# A minibinder against a DUF4258 domain-containing protein

The binder covered a patch of β-strands, an adjoining helix and nearby loops on its target, a DUF4258 domain-containing protein from Gammaproteobacteria. All structures and outcomes here were computed, with no experimental check.

Target sequence: MARDPNVSRVFSGHARQRMRERQVHADWVDHVLREGRVDETRQEHGTWRYRVAFVDNWGRSAVVTAIPQTDTLVIVTVTRSE

Starting binder: SRREVDRLYRALASGDPERARRVAEFLAELIRRGQVARAYRLMSRLFDRAERRGDGEVLRRVERAADRVDAALERVEAERERQ

Co-folded model of the target and the binder:
Amino acid sequence: MARDPNVSRVFSGHARQRMRERQVHADWVDHVLREGRVDETRQEHGTWRYRVAFVDNWGRSAVVTAIPQTDTLVIVTVTRSE
Amino acid sequence: SRREVDRLYRALASGDPERARRVAEFLAELIRRGQVARAYRLMSRLFDRAERRGDGEVLRRVERAADRVDAALERVEAERERQ
């Protein structure tokens, strides 16, 4: 699901704010979802969440946290080290 | 729907804080009724329109509404955790 390019992505207000502050585009988030590793699938606060981690060739890390819905992936957190 | 986004956007652009509050409450109510994807799709379209039009005041109002939506989701999640 997280890697399926046909699943709609929508962004929480928090995620959009972080993306704007760090000049992160939706294409980059989609890249993380495709190329990263699901390092955790857990239920937090009663909601099912995927945590997708990506490390580039320079050791910089990114984490995208998402809540799957029926045909939509709600992106709730986007973080990037460095 | 496009008509729904148009209505919500006009309310946010009106300058009337009560109309902006009603938009935020409408979206938060969708969350409470389990229509999470719909709430976030509407919010995403409001953000996109505000950004395309370069309307910083409306963008700030969309951001505040989004904070309310995010908070509503957190409350729903916390309630589920207690059960």

At the start, binder helix 3 laid Y40 against target V10, S12 and V74, while D70 on binder helix 4 hydrogen-bonded to the backbone of target G13 and H14. Each mutant carried edits to the best binder so far, called the parent.

## 1. L73F/E74Y

On binder helix 4, L73 grazed target I67 and E74 had no lasting contact. The mutant was predicted to be a far better binder and became the parent. F73 packed against target I67, Q69 and V74, and Y74 against target I67. The rings probably covered this largely nonpolar strand surface more fully, though their contributions were not separated.

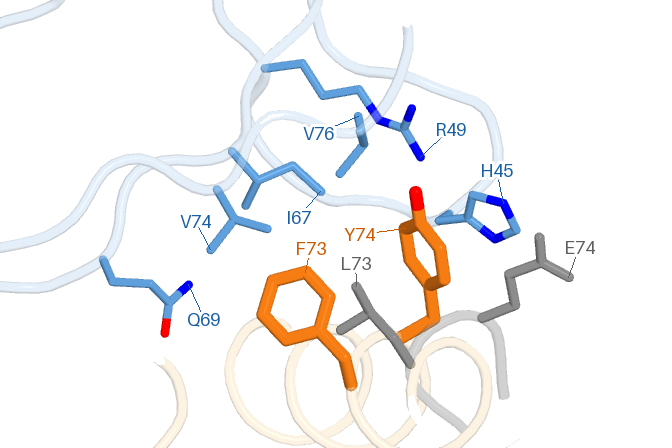
L73F/E74Y, with old side chains gray, new ones orange and target residues, including I67, Q69 and V74, blue. Here and below, any dashes link polar atoms that lie close in one sampled model; the text goes by what most predictions agree on, which may be fewer bonds.

## 2. R41N/F47Q

On binder helix 3, R41 hydrogen-bonded to target S8 and lay against V10, while F47 covered target G13 and R16. Versus the parent, the mutant was predicted to be the weaker binder. N41 only brushed target V10, and Q47 hydrogen-bonded to target R16. Binder S44 and E51 lost their polar links to that arginine, possibly outweighing the new bond.

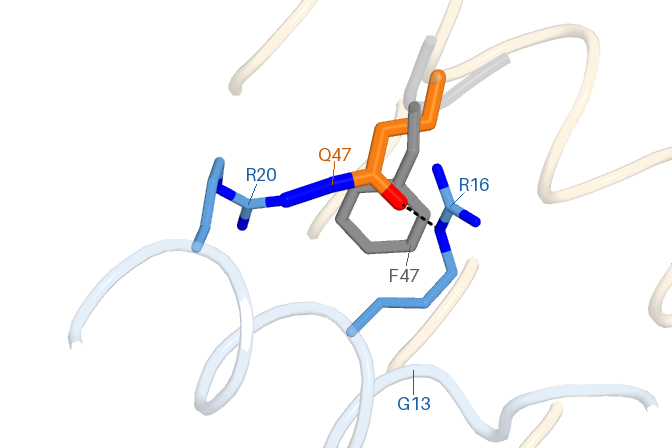
F47Q beside target G13, R16 and R20.

## 3. A37R/E77L

Binder A37, on helix 3, touched target T72; E77, on helix 4, touched target I67 and hydrogen-bonded to Q69. The predicted effect on affinity was beneficial, and this mutant became the parent. R37 reached target D71 and T72, and L77 settled against target T47 and I67. A positive charge plausibly suited the acidic loop, and leucine the strand surface.

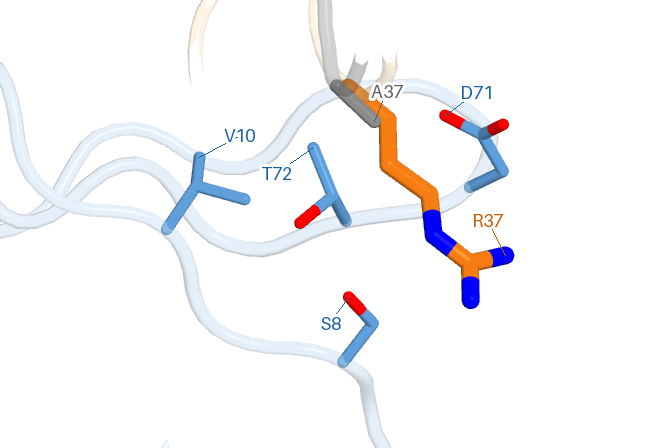
A37R beside target D71 and T72.

## 4. F47Y/F73L

Binder F47 rested on target R16, and F73 on target I67, Q69 and V74. Placed in the parent, these edits shifted predicted binding unfavorably. Y47 kept its contact, but L73 only skimmed target Q69 and V74, making the smaller side chain at 73 the likelier cause.

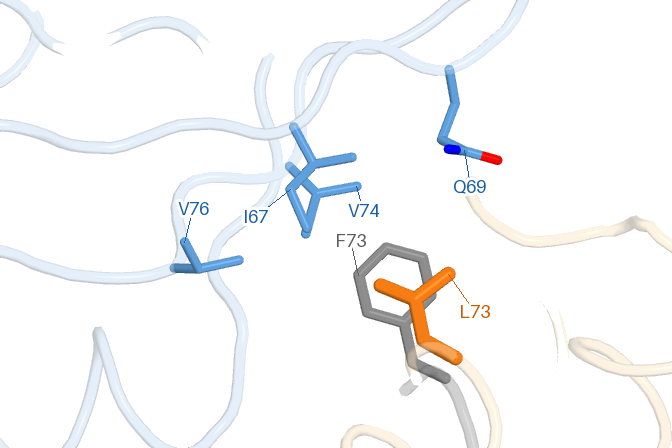
F73L beside target I67, Q69 and V74.

## 5. Y74L/R80M

On binder helix 4, Y74 lightly touched target R49, I67 and V76, and R80 hydrogen-bonded to target Q69. Under these edits, the interface was expected to weaken. Neither new residue held a contact. Methionine could not replace arginine's hydrogen bond, which may explain part of the loss.

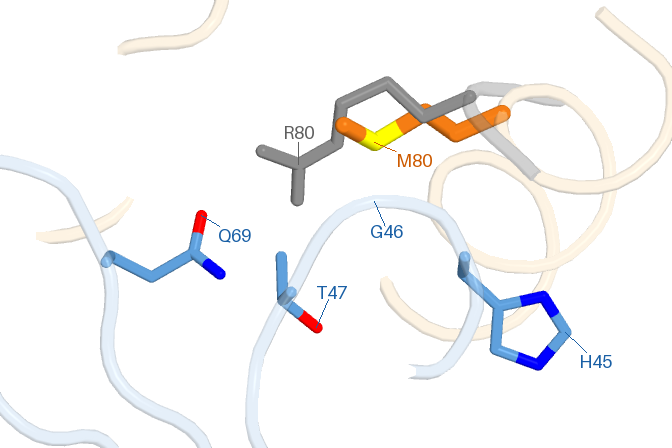
R80M beside target H45, T47 and Q69.

## 6. Y40F/F73M

Binder Y40 lay on target V10, S12 and V74, and F73 on target I67, Q69 and V74. Relative to the parent, predicted affinity was lowered. F40 kept the tyrosine's partners, whereas M73 retained only target V74. A flexible chain probably covered the strands less well than a broad ring.

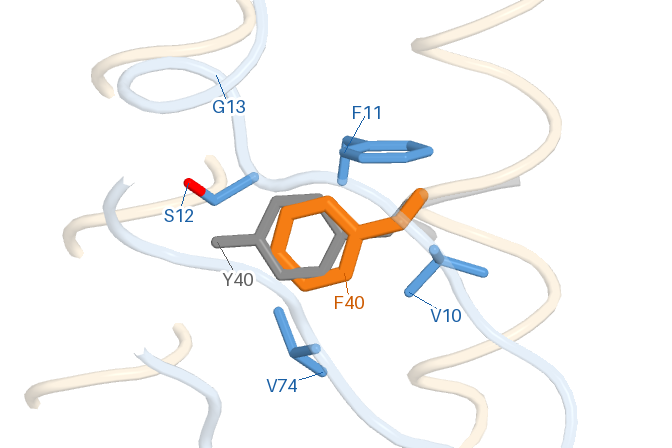
Y40F beside target V10, S12 and V74.

## 7. Y74M/E81N

Binder Y74 grazed target R49, I67 and V76, while E81, near the end of helix 4, touched target H45. The mutant was predicted to bind about as well as the parent, which was retained. M74 stayed peripheral, suggesting that a ring was dispensable there. N81 hydrogen-bonded to target T47 and the H45 backbone, perhaps merely replacing bonds to water.

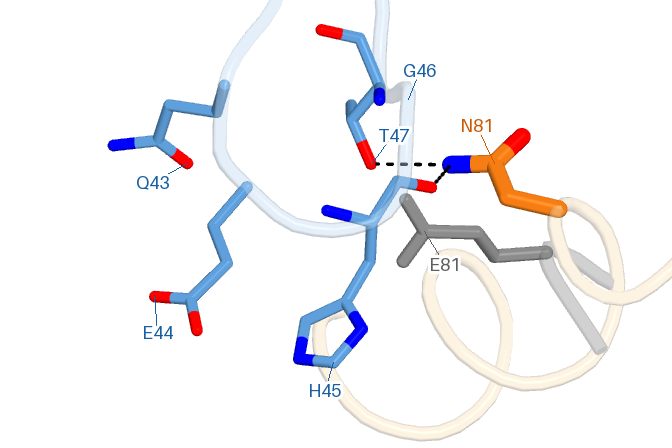
E81N beside target H45, G46 and T47.

## 8. Y40F/E81K

Binder Y40 sat against target V10, S12 and V74, and E81 against target H45. The mutant was modelled as a roughly equal binder, so the parent stayed. Both new residues kept those contacts, F40 adding target F11 and K81 adding target G46. The tyrosine hydroxyl thus seemed unnecessary, pointing to F73M as the liability in mutant 6.

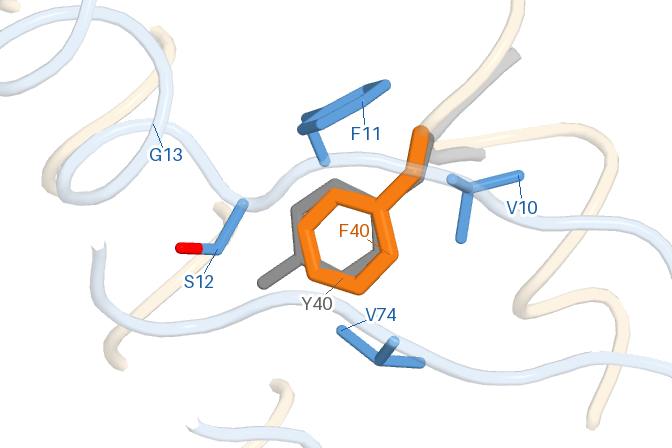
Y40F beside target V10, F11, S12 and V74.

## 9. R37H/Y40H

Binder R37 contacted target D71 and T72, and Y40 contacted target V10, S12 and V74. The computed effect on affinity was detrimental. H37 gained a hydrogen bond to target S8 but lost D71, and H40 lost target S12. Histidine may have been too short at 37, too small and polar at 40, or both.

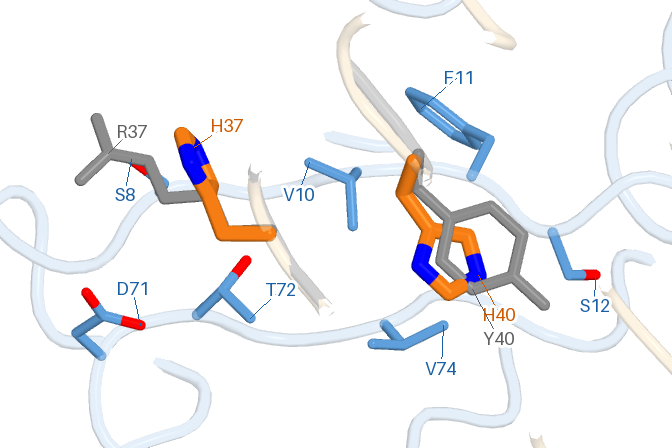
R37H/Y40H beside target S8, V10, S12, D71 and T72.

## 10. R37K/L59E

Binder R37 lay against target D71 and T72, and L59, on helix 4, against target R20. These edits left predicted binding about where it was and were not kept. K37 preserved both contacts, and E59 formed a salt bridge with target R20. Either long, positive side chain apparently suited position 37.

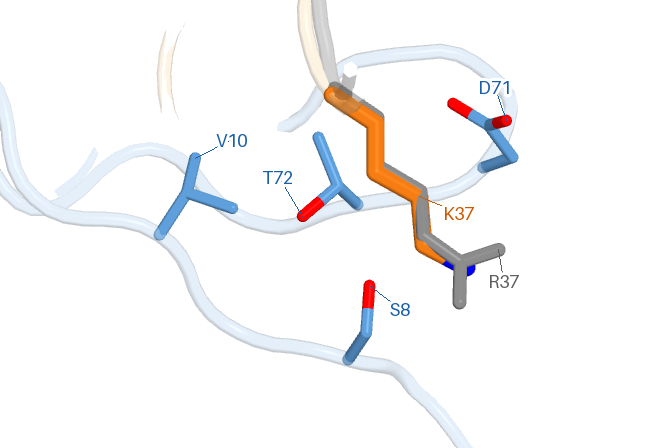
R37K beside target D71 and T72.

## 11. D70N/F73A

Binder D70 hydrogen-bonded to the backbone of target G13 and H14, and F73 covered target I67, Q69 and V74. The interface was expected to become far weaker, and the mutant could not be placed reliably on the target. Aspartate generally suits the exposed backbone amides at the start of a helix, so removing both its charge and the ring may have undone two anchors.

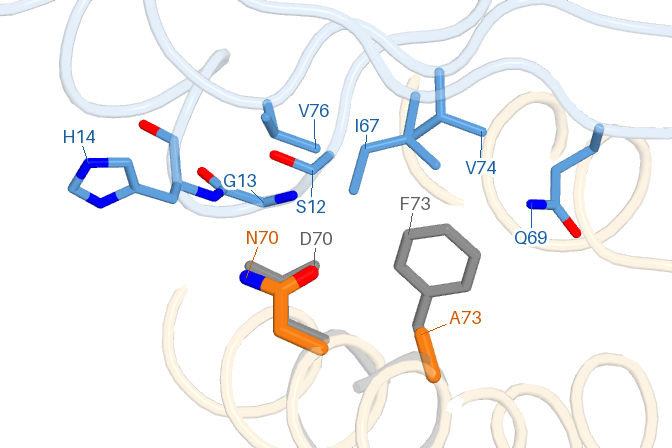
D70N/F73A laid onto the parent's pose, beside target G13, H14, I67 and V74.

## 12. R37T/R41V

Binder R37 rested on target D71 and T72, while R41 only brushed target V10. Modelled affinity fell below the parent's. T37 hydrogen-bonded to target D71 but no longer packed against T72, and V41 remained marginal. Reduced reach or the loss of positive charge could have been responsible.

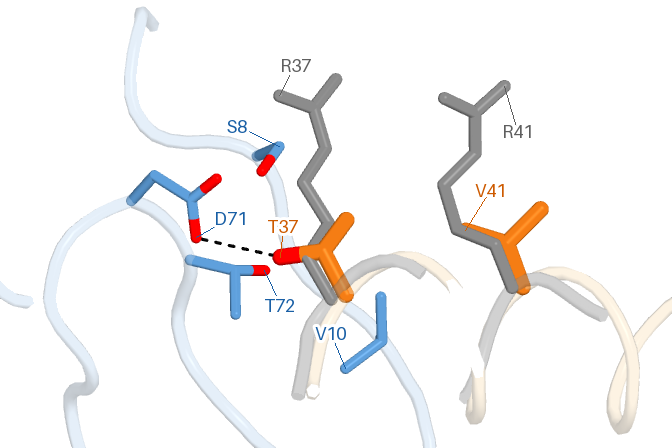
R37T/R41V beside target V10, D71 and T72.

## 13. R37A/D48E

On binder helix 3, R37 touched target D71 and T72, and D48 formed a salt bridge with target R16. The mutant was predicted to be a worse binder than the parent. A37 kept only target T72, and E48 scarcely met target R16. Either loss could have mattered; the bridge seemed to depend on side-chain length as well as charge.

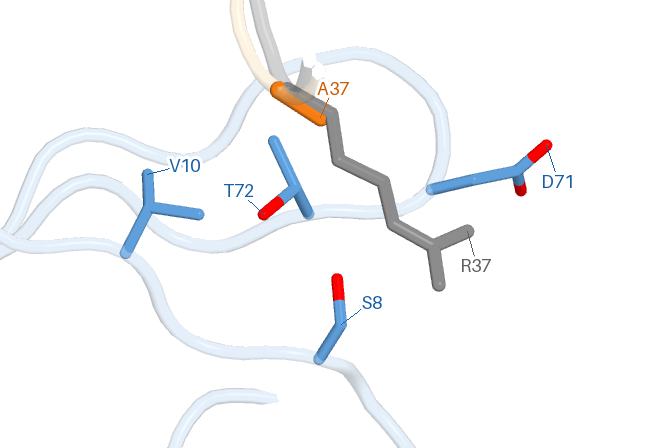
R37A beside target D71 and T72.

## 14. R37A/A66K

Binder R37 contacted target D71 and T72, and A66, on helix 4, grazed target G13. Versus the parent, the mutant was predicted to be much the weaker binder. No dependable binding pose emerged. Since R37A had accompanied a smaller loss in mutant 13, lysine probably added to the damage, perhaps by crowding the target helix.

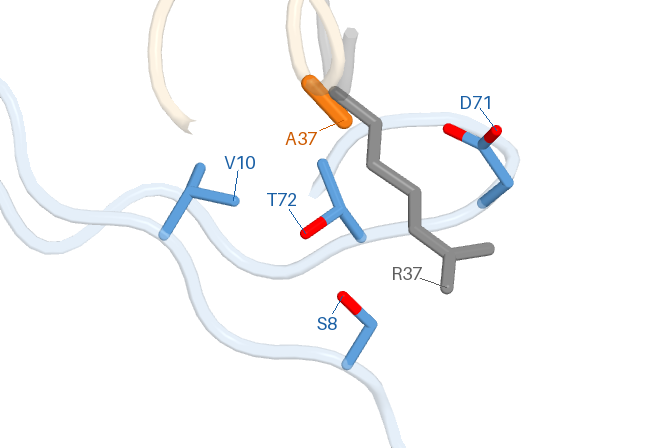
R37A laid onto the parent's pose, beside target D71 and T72.

## 15. F73L/L77E

Binder F73 packed against target I67, Q69 and V74, and L77 against target T47 and I67. The predicted effect on affinity was strongly detrimental. L73 held only target V74, while E77 kept leucine's partners and hydrogen-bonded to target Q69. The drop exceeded that of mutant 4, which shared F73L, suggesting that a charge at 77 was costly.

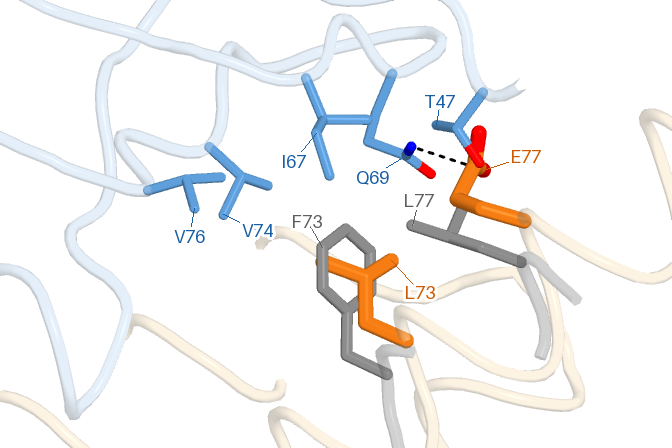
F73L/L77E beside target T47, I67, Q69 and V74.

## 16. E51K/L77F

Binder E51, on helix 3, formed a salt bridge with target R16, and L77 lay on target T47 and I67. These edits shifted computed binding very unfavorably. K51 made no stable contact, while F77 kept leucine's partners and added target H45. Repulsion between K51 and target R16 was a plausible cause, though the bulkier ring may have contributed.

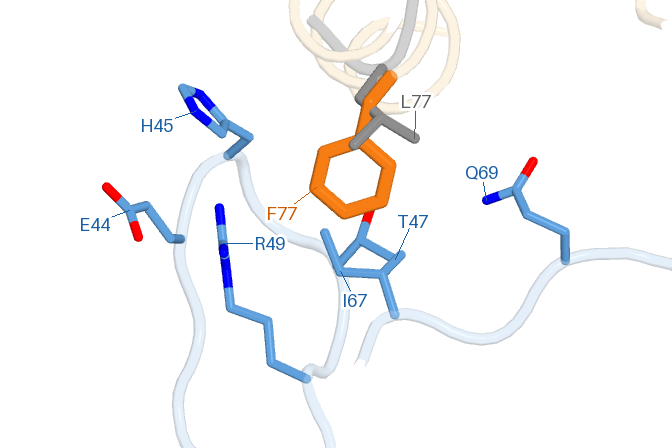
L77F beside target H45, T47 and I67.

## 17. V36K/M43N

On binder helix 3, V36 skimmed target Q69 and V74, and M43 covered target S12 and G13. Under these edits, the modelled interface became far weaker. K36 packed against target Q69, N43 only grazed target G13, and binder S44 lost its hydrogen bonds to target R16. Replacing nonpolar side chains with polar ones may have loosened the seating of helix 3.

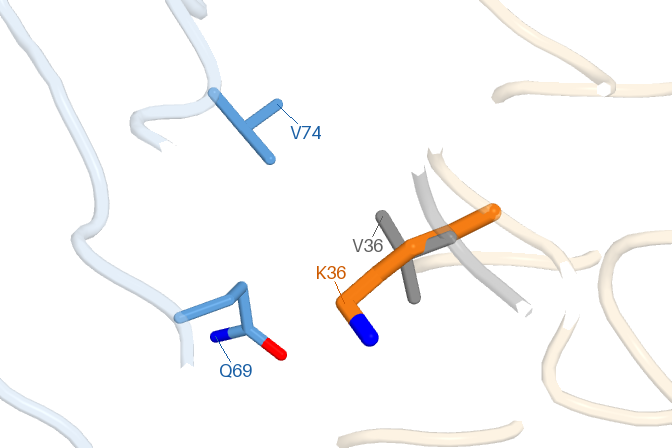
V36K beside target Q69 and V74.

## What the target wanted

The best design was mutant 3, carrying A37R/L73F/E74Y/E77L. It was predicted to bind far better than the start, with a confidently modelled interface.

Final binder: SRREVDRLYRALASGDPERARRVAEFLAELIRRGQVRRAYRLMSRLFDRAERRGDGEVLRRVERAADRVDAAFYRVLAERERQ

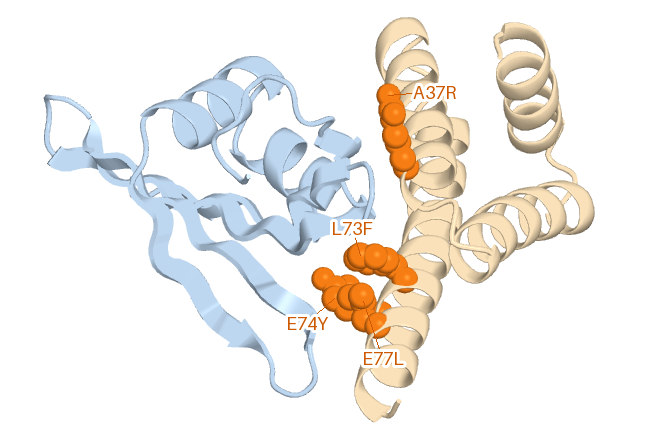
The final complex, with the target pale blue, the binder pale orange and side chains that differ from the start as orange spheres.

Because edits came in pairs, preferences at single positions remained inferences. Over the target's strands, around V10, T47, I67 and V74, the predictions favored a binder with phenylalanine at 73, leucine at 77 and tyrosine or phenylalanine at 40. They also favored arginine or lysine at 37, beside target D71, and keeping binder R80 bonded to target Q69.

Along the target's helix, the favored designs kept binder M43 and the small A66 near target G13, with binder D70 bonded to the backbone there. Binder S44, F47, D48 and E51 surrounded target R16, combining hydrogen bonds, aromatic packing and negative charge.

Binder positions 59 and 81 tolerated substitution, and 74 accepted methionine. The predictions disfavored mutants that shrank 37 or 73, put a charge at 77, enlarged 66, made 36 and 43 polar, or disturbed the acidic side chains facing target R16.